# A nanobody against a Maribacter lipocalin-like protein

A methionine in a target loop, met by several hydrophobic nanobody side chains, marks this site on a lipocalin-like protein from Maribacter. Neighbouring strands offer aromatic, polar and acidic residues.

Target sequence: MKISISILLLFFLTCQKDDVFYDTPIDETGIVGEWLLKETYISPGGETDWKDVAEGHMYLFRSDGSFQKTATATTPGQTGDYEINENELILYVNNDTAKDTLGFNANFNDVKTILTLSPTYPNMCIEGCYYRYKKQ

Starting nanobody: EVQLVESGGGLVQAGGSLRLFCAASGFTVSNKFIAWLRQAPGKRREWVALIIARDITSYADSVKDRFTISRDNAKNTVSLQMNSLKPEDTAIYFCARKLSVSSFLWGQGTQVTVSS

In silico complex, binder last:
Amino acid sequence: MKISISILLLFFLTCQKDDVFYDTPIDETGIVGEWLLKETYISPGGETDWKDVAEGHMYLFRSDGSFQKTATATTPGQTGDYEINENELILYVNNDTAKDTLGFNANFNDVKTILTLSPTYPNMCIEGCYYRYKKQ
Amino acid sequence: EVQLVESGGGLVQAGGSLRLFCAASGFTVSNKFIAWLRQAPGKRREWVALIIARDITSYADSVKDRFTISRDNAKNTVSLQMNSLKPEDTAIYFCARKLSVSSFLWGQGTQVTVSS
Repeated sequence: MKISISILLLFFLTCQKDDVFYDTPIDETGIVGEWLLKETYISPGGETDWKDVAEGHMYLFRSDGSFQKTATATTPGQTGDYEINENELILYVNNDTAKDTLGFNANFNDVKTILTLSPTYPNMCIEGCYYRYKKQ
Repeated sequence: EVQLVESGGGLVQAGGSLRLFCAASGFTVSNKFIAWLRQAPGKRREWVALIIARDITSYADSVKDRFTISRDNAKNTVSLQMNSLKPEDTAIYFCARKLSVSSFLWGQGTQVTVSS
């Protein structure tokens, strides 16, 4: 026998290498830690201003690939798993029956103390939707 | 050199189909965020289809169920199949990759004209 069915299943999984986003260790990406939303830039179709966020949510990204987003007065918190590759962040947000996918372009400043996100999935912004976080 | 080059545009009658191609050089399209956008005369650019890692896709409401974005990693291309074309789909079509939160790599665009 066998080469067992387990070996065949692993071979099929490895043939779907698109499931493995990157091999870069998560703790070397700079994202692990707590990130407080401080500013938003939401363009309606032209230049606008960055706006301060008084009671921003926080993301906690863990080295095991899990995340939390804190609740605010108007939005519930979230939990789930994440993947990050260079400047592409994907969240797999837990819900009652499945996971919802959210995609972002992610940009760090040089010292990895500021993280800026811009949505890419399920909808992208052409004119500018930027969420700036400060590492805690 | 890093670039995107669109092709496959042309003149087509309403109700017809057309397939656009976006060829990438200098980077691989595998698992990258790639989008198709369009700009009609006198209008702002709008996104129409996008693909991210794991070939997850999304579409603007105006093209949903008529357009299909797909990726060919072996040819390093992303394509847009456009079916049931309407005169309102007339535009220059661009493929784009987001380089940073505020910048895009654009192709030169390819003209699609849908005649009634």

Every structure and verdict here comes from computation, not from an assay. Numbering runs sequentially along each chain, without an antibody scheme. Each candidate carries mutations in the binder and is compared with the reference, the best design so far.

## CDR2 and CDR1

Binder A53 grazes target I90, and binder I56 rests on Y121. With A53->L and I56->M, does the binder become less sticky?

No, it is predicted to become stickier, and this candidate becomes the reference. L53 packs against target E83, N85 and I90, while M56 adds I90 and T101, though binder R54 loses its hydrogen bond to Y92. Either larger side chain could be filling spare room.

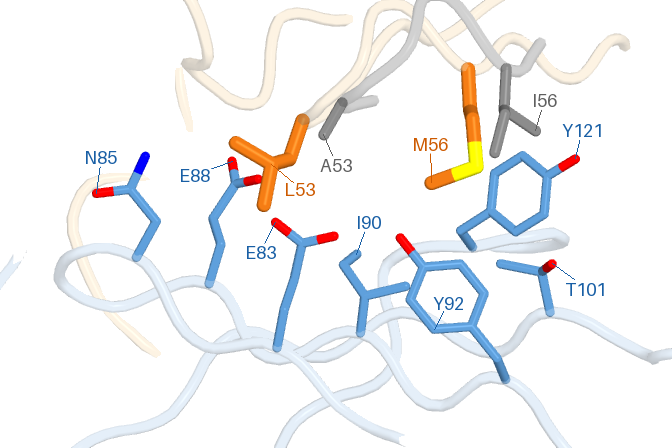
A53->L and I56->M near target E83, N85, I90 and Y121, with old side chains gray, new ones orange and target residues blue. Dashes in these pictures mark polar contacts in a single prediction; the discussion ignores those that don't recur across predictions.

M56 now touches target I90, T101 and Y121. Does M56->I bring stronger binding?

No, predicted binding roughly matches the reference, which stays. I56 touches only Y121, so methionine's extra reach seems dispensable, and L53 probably explains the earlier gain.

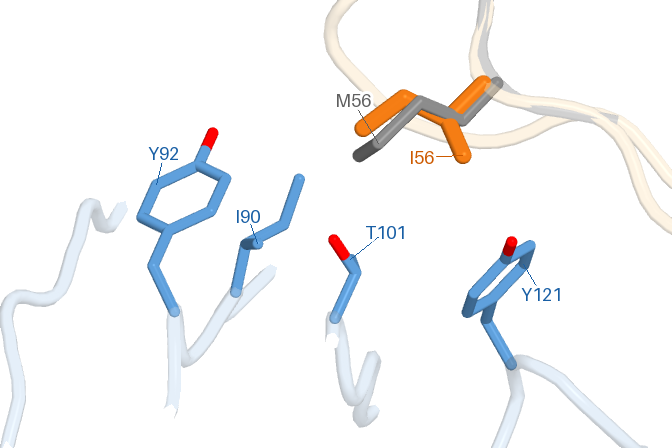
M56->I beside target I90, T101 and Y121.

Binder K32 lies just within reach of target E86 and E88. How would K32->N change engagement?

It weakens modelled engagement. N32 is just as peripheral, and binder V101 loses its packing on N105. Lysine's charge may attract the glutamates even without close contact.

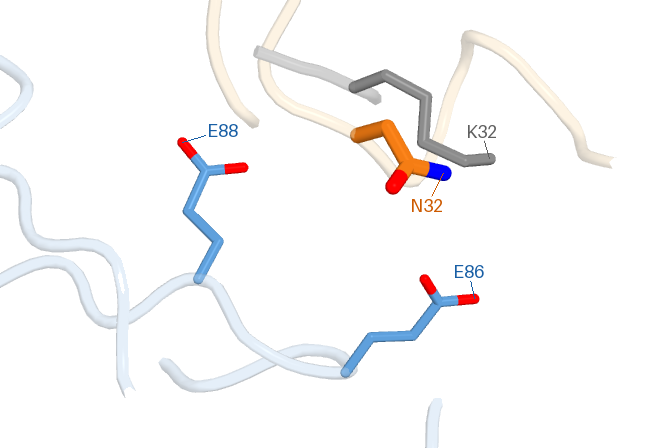
K32->N near target E86 and E88.

## CDR3 and its partners

Binder S102 touches target Y130, and M56 still spans I90, T101 and Y121. Would ordering M56->I with S102->Y give a better binder?

Yes, a better one is predicted, and both mutations enter the reference. I56 again keeps only Y121, while Y102 packs on target W50 and Y130 and hydrogen-bonds to R132. Since M56->I alone is neutral, the credit likely belongs to tyrosine, whose ring suits aromatic neighbours and whose hydroxyl suits arginine.

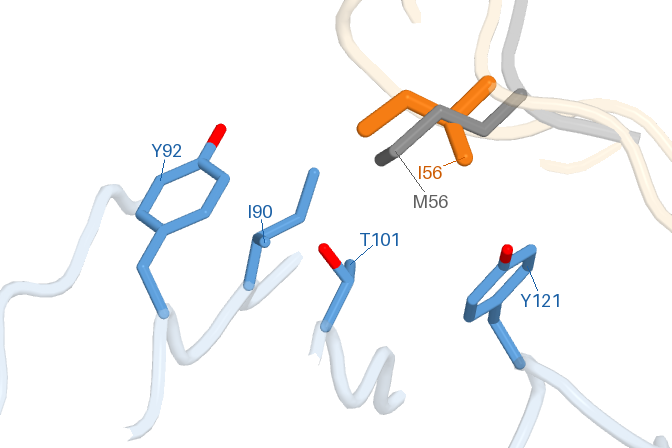
M56->I among target I90, T101 and Y121.

Binder K98 leans on target N105, and Y102 engages W50, Y130 and R132. Is K98->Q with Y102->P worth trying?

Probably not, as predicted binding falls sharply. Q98 hydrogen-bonds to target N105 and S118, but P102 retains only Y130, and binder V101 loses its backbone bond to N105. Proline may distort the loop as well as removing the ring, though either mutation could contribute.

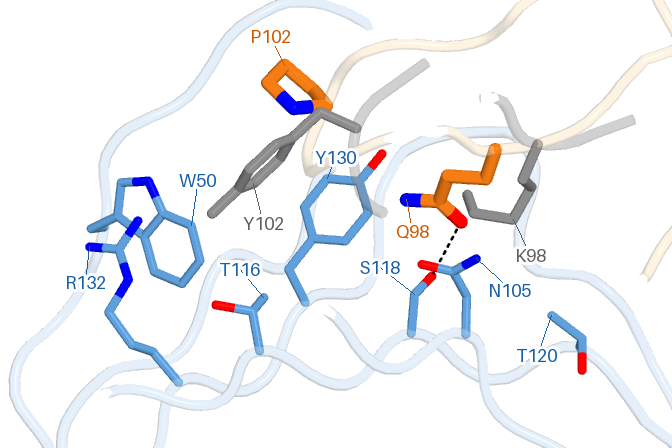
K98->Q and Y102->P with target W50, N105, S118, Y130 and R132.

Binder F104 sits against target M124, the loop methionine. With F104->I, does the binder become less sticky?

Yes, less sticky in the prediction. I104 still touches M124, but binder L50 no longer does. A flat ring may enclose methionine better than a short, branched side chain.

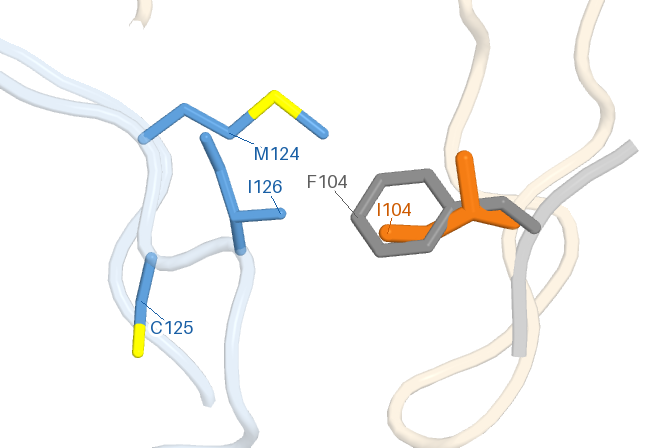
F104->I beside target M124, C125 and I126.

## The three loops across the site

Binder L53 packs on target E83, N85 and I90, and R54 forms a salt bridge with E83. Does L53->F with R54->Y bring stronger binding?

No, predicted binding weakens greatly. The candidate has no reliable placement on the target, so its contacts cannot be read. Crowding by the rings and loss of the positive charge are both plausible causes.

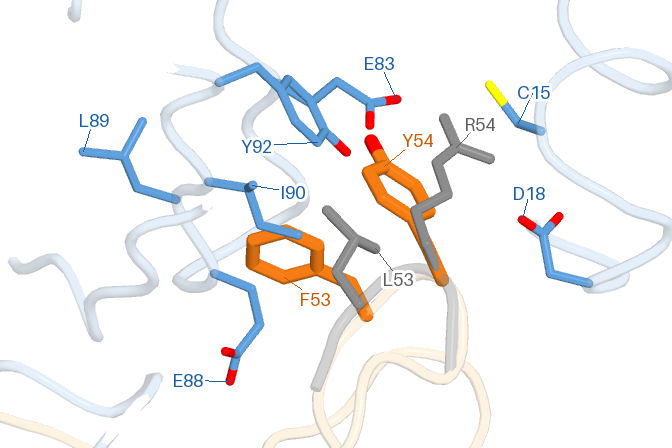
L53->F and R54->Y laid onto the earlier design's pose, near target E83, E88, I90 and Y92.

Binder N31 skims target N85 and E88, while Y102 meets W50, Y130 and R132. How would N31->Y with Y102->N change engagement?

It greatly weakens modelled engagement. Y31 finds target F21, but N102 keeps only Y130, and binder V101 lets go of N105 and A106. Asparagine is probably too small to replace the ring, although Y31 may share the blame.

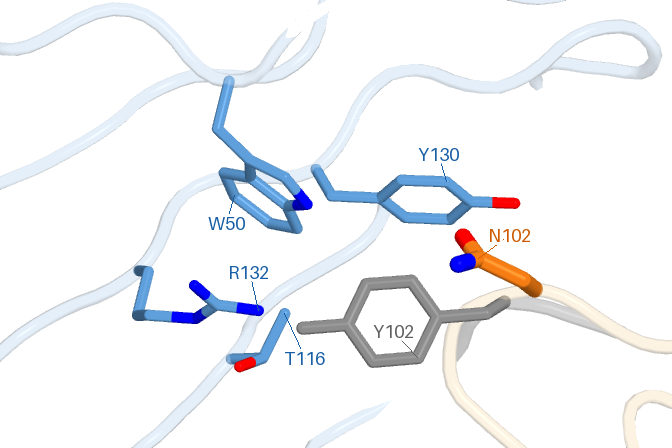
Y102->N with target W50, T116, Y130 and R132.

Binder S58 touches target Y121 and P122, hydrogen-bonding to the proline's backbone. Would ordering S58->N give a better binder?

Yes, it is predicted to, and N58 joins the reference. It keeps the hydrogen bond and the Y121 contact, while binder Y102 gains target T116 and F104 gains I126. The local contacts do not explain the improvement, but the binder may settle a little differently.

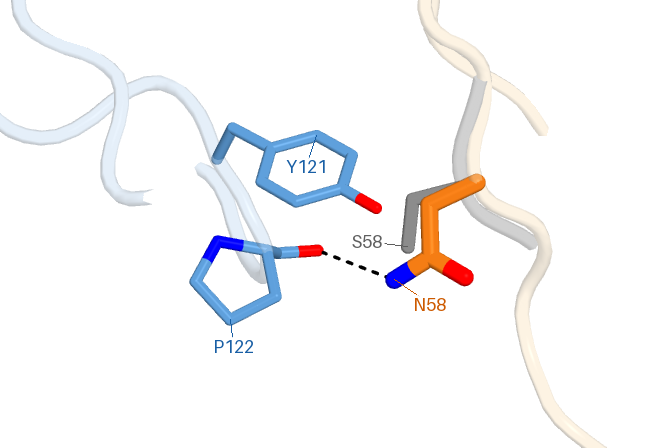
S58->N next to target Y121 and P122.

Binder L53 now covers target N85, E88 and I90, and Y102 engages W50, T116, Y130 and R132. Is L53->A with Y102->P worth trying?

Probably not, since a large drop in binding is predicted. A53 touches target F21 instead, P102 holds only Y130, and binder V101 again loses its backbone bond to N105. Shrinking both side chains likely costs packing at each site.

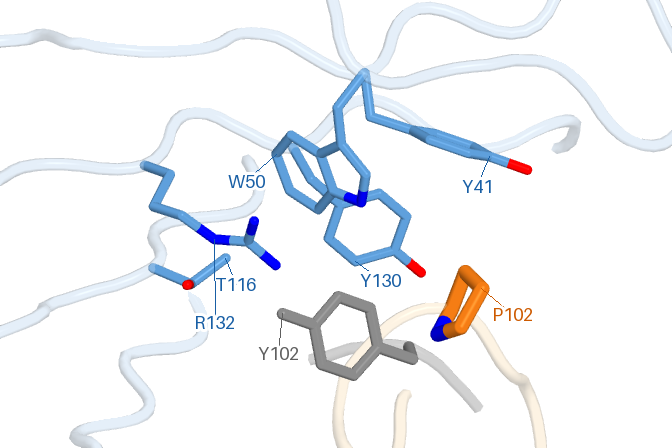
Y102->P with target W50, T116, Y130 and R132.

With L53->R and Y102->S, replacing the leucine on target I90 and the tyrosine on W50, does the binder become less sticky?

Yes, it is predicted to be less sticky. R53 forms salt bridges with target D23 and E83 but leaves I90, and S102 touches only Y130. The added charge pairing apparently cannot make up for the lost packing, though arginine is not tested alone.

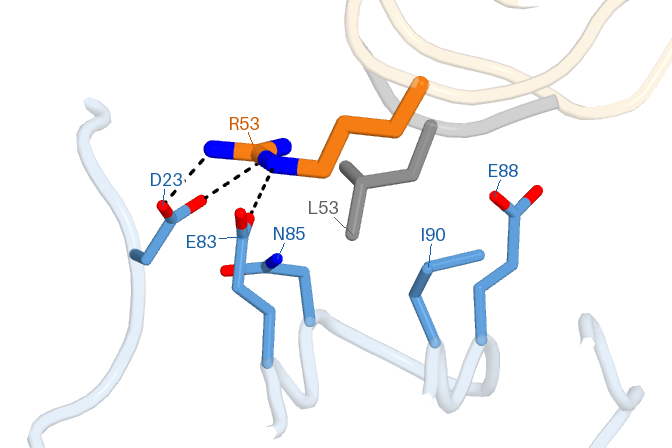
L53->R among target D23, E83, N85, E88 and I90.

Binder R54 pairs with target E83, and Y102 reaches from W50 to R132. Does R54->S with Y102->E bring stronger binding?

No, predicted binding is far weaker. S54 makes a hydrogen bond to E83 in place of the salt bridge. E102 touches only Y130 and, despite its charge, does not pair with R132. Both losses may matter.

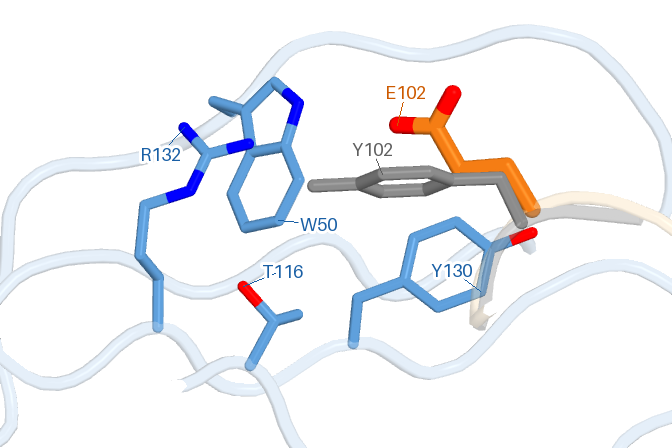
Y102->E near target W50, Y130 and R132.

Binder F33 packs on target T120 and M124, and its backbone bonds to E88. How would F33->L change engagement?

It weakens modelled engagement severely. L33 keeps the same partners, so its own contacts do not explain the drop. Elsewhere, binder K32 loses a salt bridge with target E86, L50 leaves Y121, and Y102 leaves W50. The phenylalanine ring may help seat the whole binder.

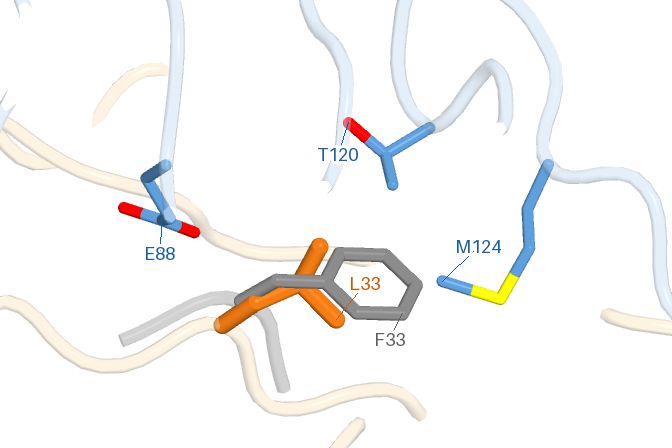
F33->L with target E88, T120 and M124.

Binder L53 lies on target N85, E88 and I90, and Y102 on W50, T116 and Y130. Would ordering L53->Y with Y102->D give a better binder?

No, a much worse one is predicted. Y53 keeps leucine's partners and adds E83, whereas D102 retains only Y130. That points toward the loss of Y102, without clearing Y53.

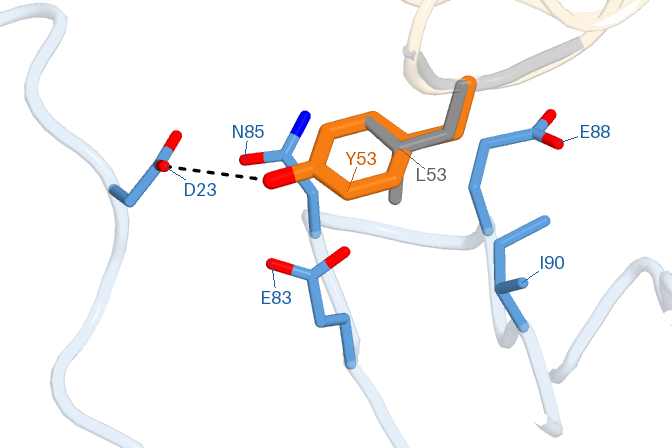
L53->Y among target E83, N85, E88 and I90.

Binder F33 rests against target T120 and M124, and I56 against Y121. Is F33->Y with I56->W worth trying?

Probably not, because predicted binding falls steeply and no dependable pose emerges. The added hydroxyl or the bulky tryptophan may not fit, and the two cannot be told apart here.

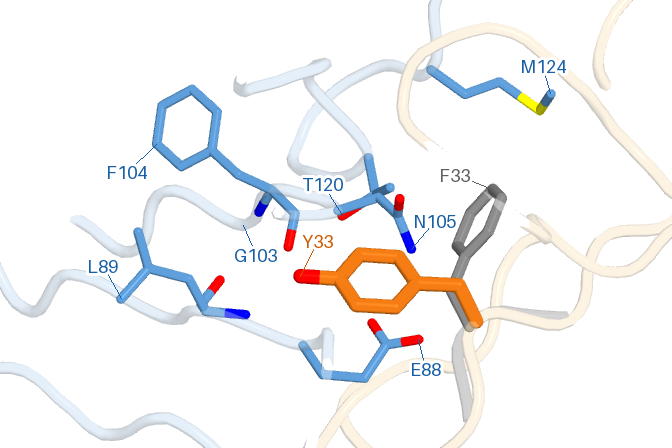
F33->Y laid onto the earlier design's pose, near target E88, N105, T120 and M124.

Binder L50 touches target Y121. V101 nestles among target N105, A106, N107 and T116, with a backbone bond to N105. With L50->I and V101->F, does the binder become less sticky?

Yes, far less sticky by prediction. I50 touches Y121 and M124, but F101 merely brushes N107 and lacks the backbone bond. The ring is probably too large for valine's niche, though L50->I may also contribute.

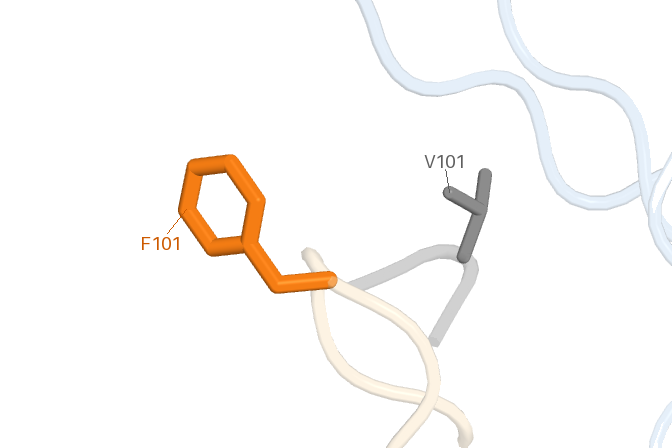
V101->F with the old binder laid onto the new pose, and no target residue near enough to draw.

## What the target wants

The best design carries A53->L, S58->N and S102->Y. Its interface is modelled with confidence, and it is predicted to bind far better than the start.

Final nanobody: EVQLVESGGGLVQAGGSLRLFCAASGFTVSNKFIAWLRQAPGKRREWVALIILRDITNYADSVKDRFTISRDNAKNTVSLQMNSLKPEDTAIYFCARKLSVYSFLWGQGTQVTVSS

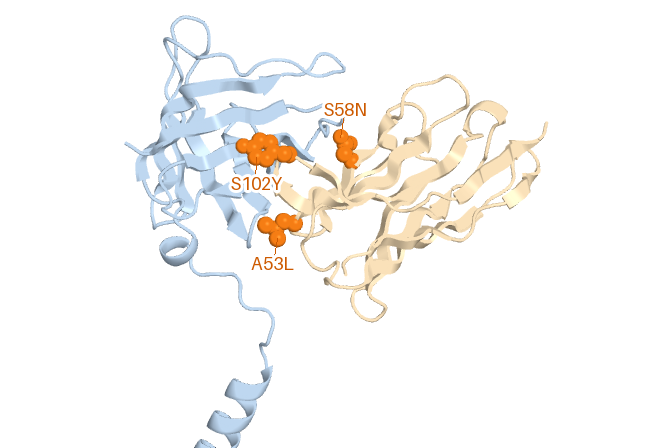
The final complex, with the target pale blue, the binder pale orange and side chains that differ from the start as orange spheres.

The predictions favor phenylalanine at binder positions 33 and 104, around target M124, and tyrosine at 102, spanning target W50, Y130 and R132. In CDR2 they favor leucine at 53 against target I90 and asparagine at 58 beside Y121 and P122. Position 56 accepts isoleucine or methionine.

Lysine at binder position 32 is preferred to asparagine near target E86. Binder R54, paired with target E83, and the compact V101, bonded to target N105, also look worth keeping, although they are only changed alongside other residues.

The predictions argue against trading F33 for leucine or F104 for isoleucine. On the less certain evidence of paired mutations, they also discourage replacing Y102 with proline or a small polar or acidic residue, and forcing new rings into positions 53, 54, 56 or 101.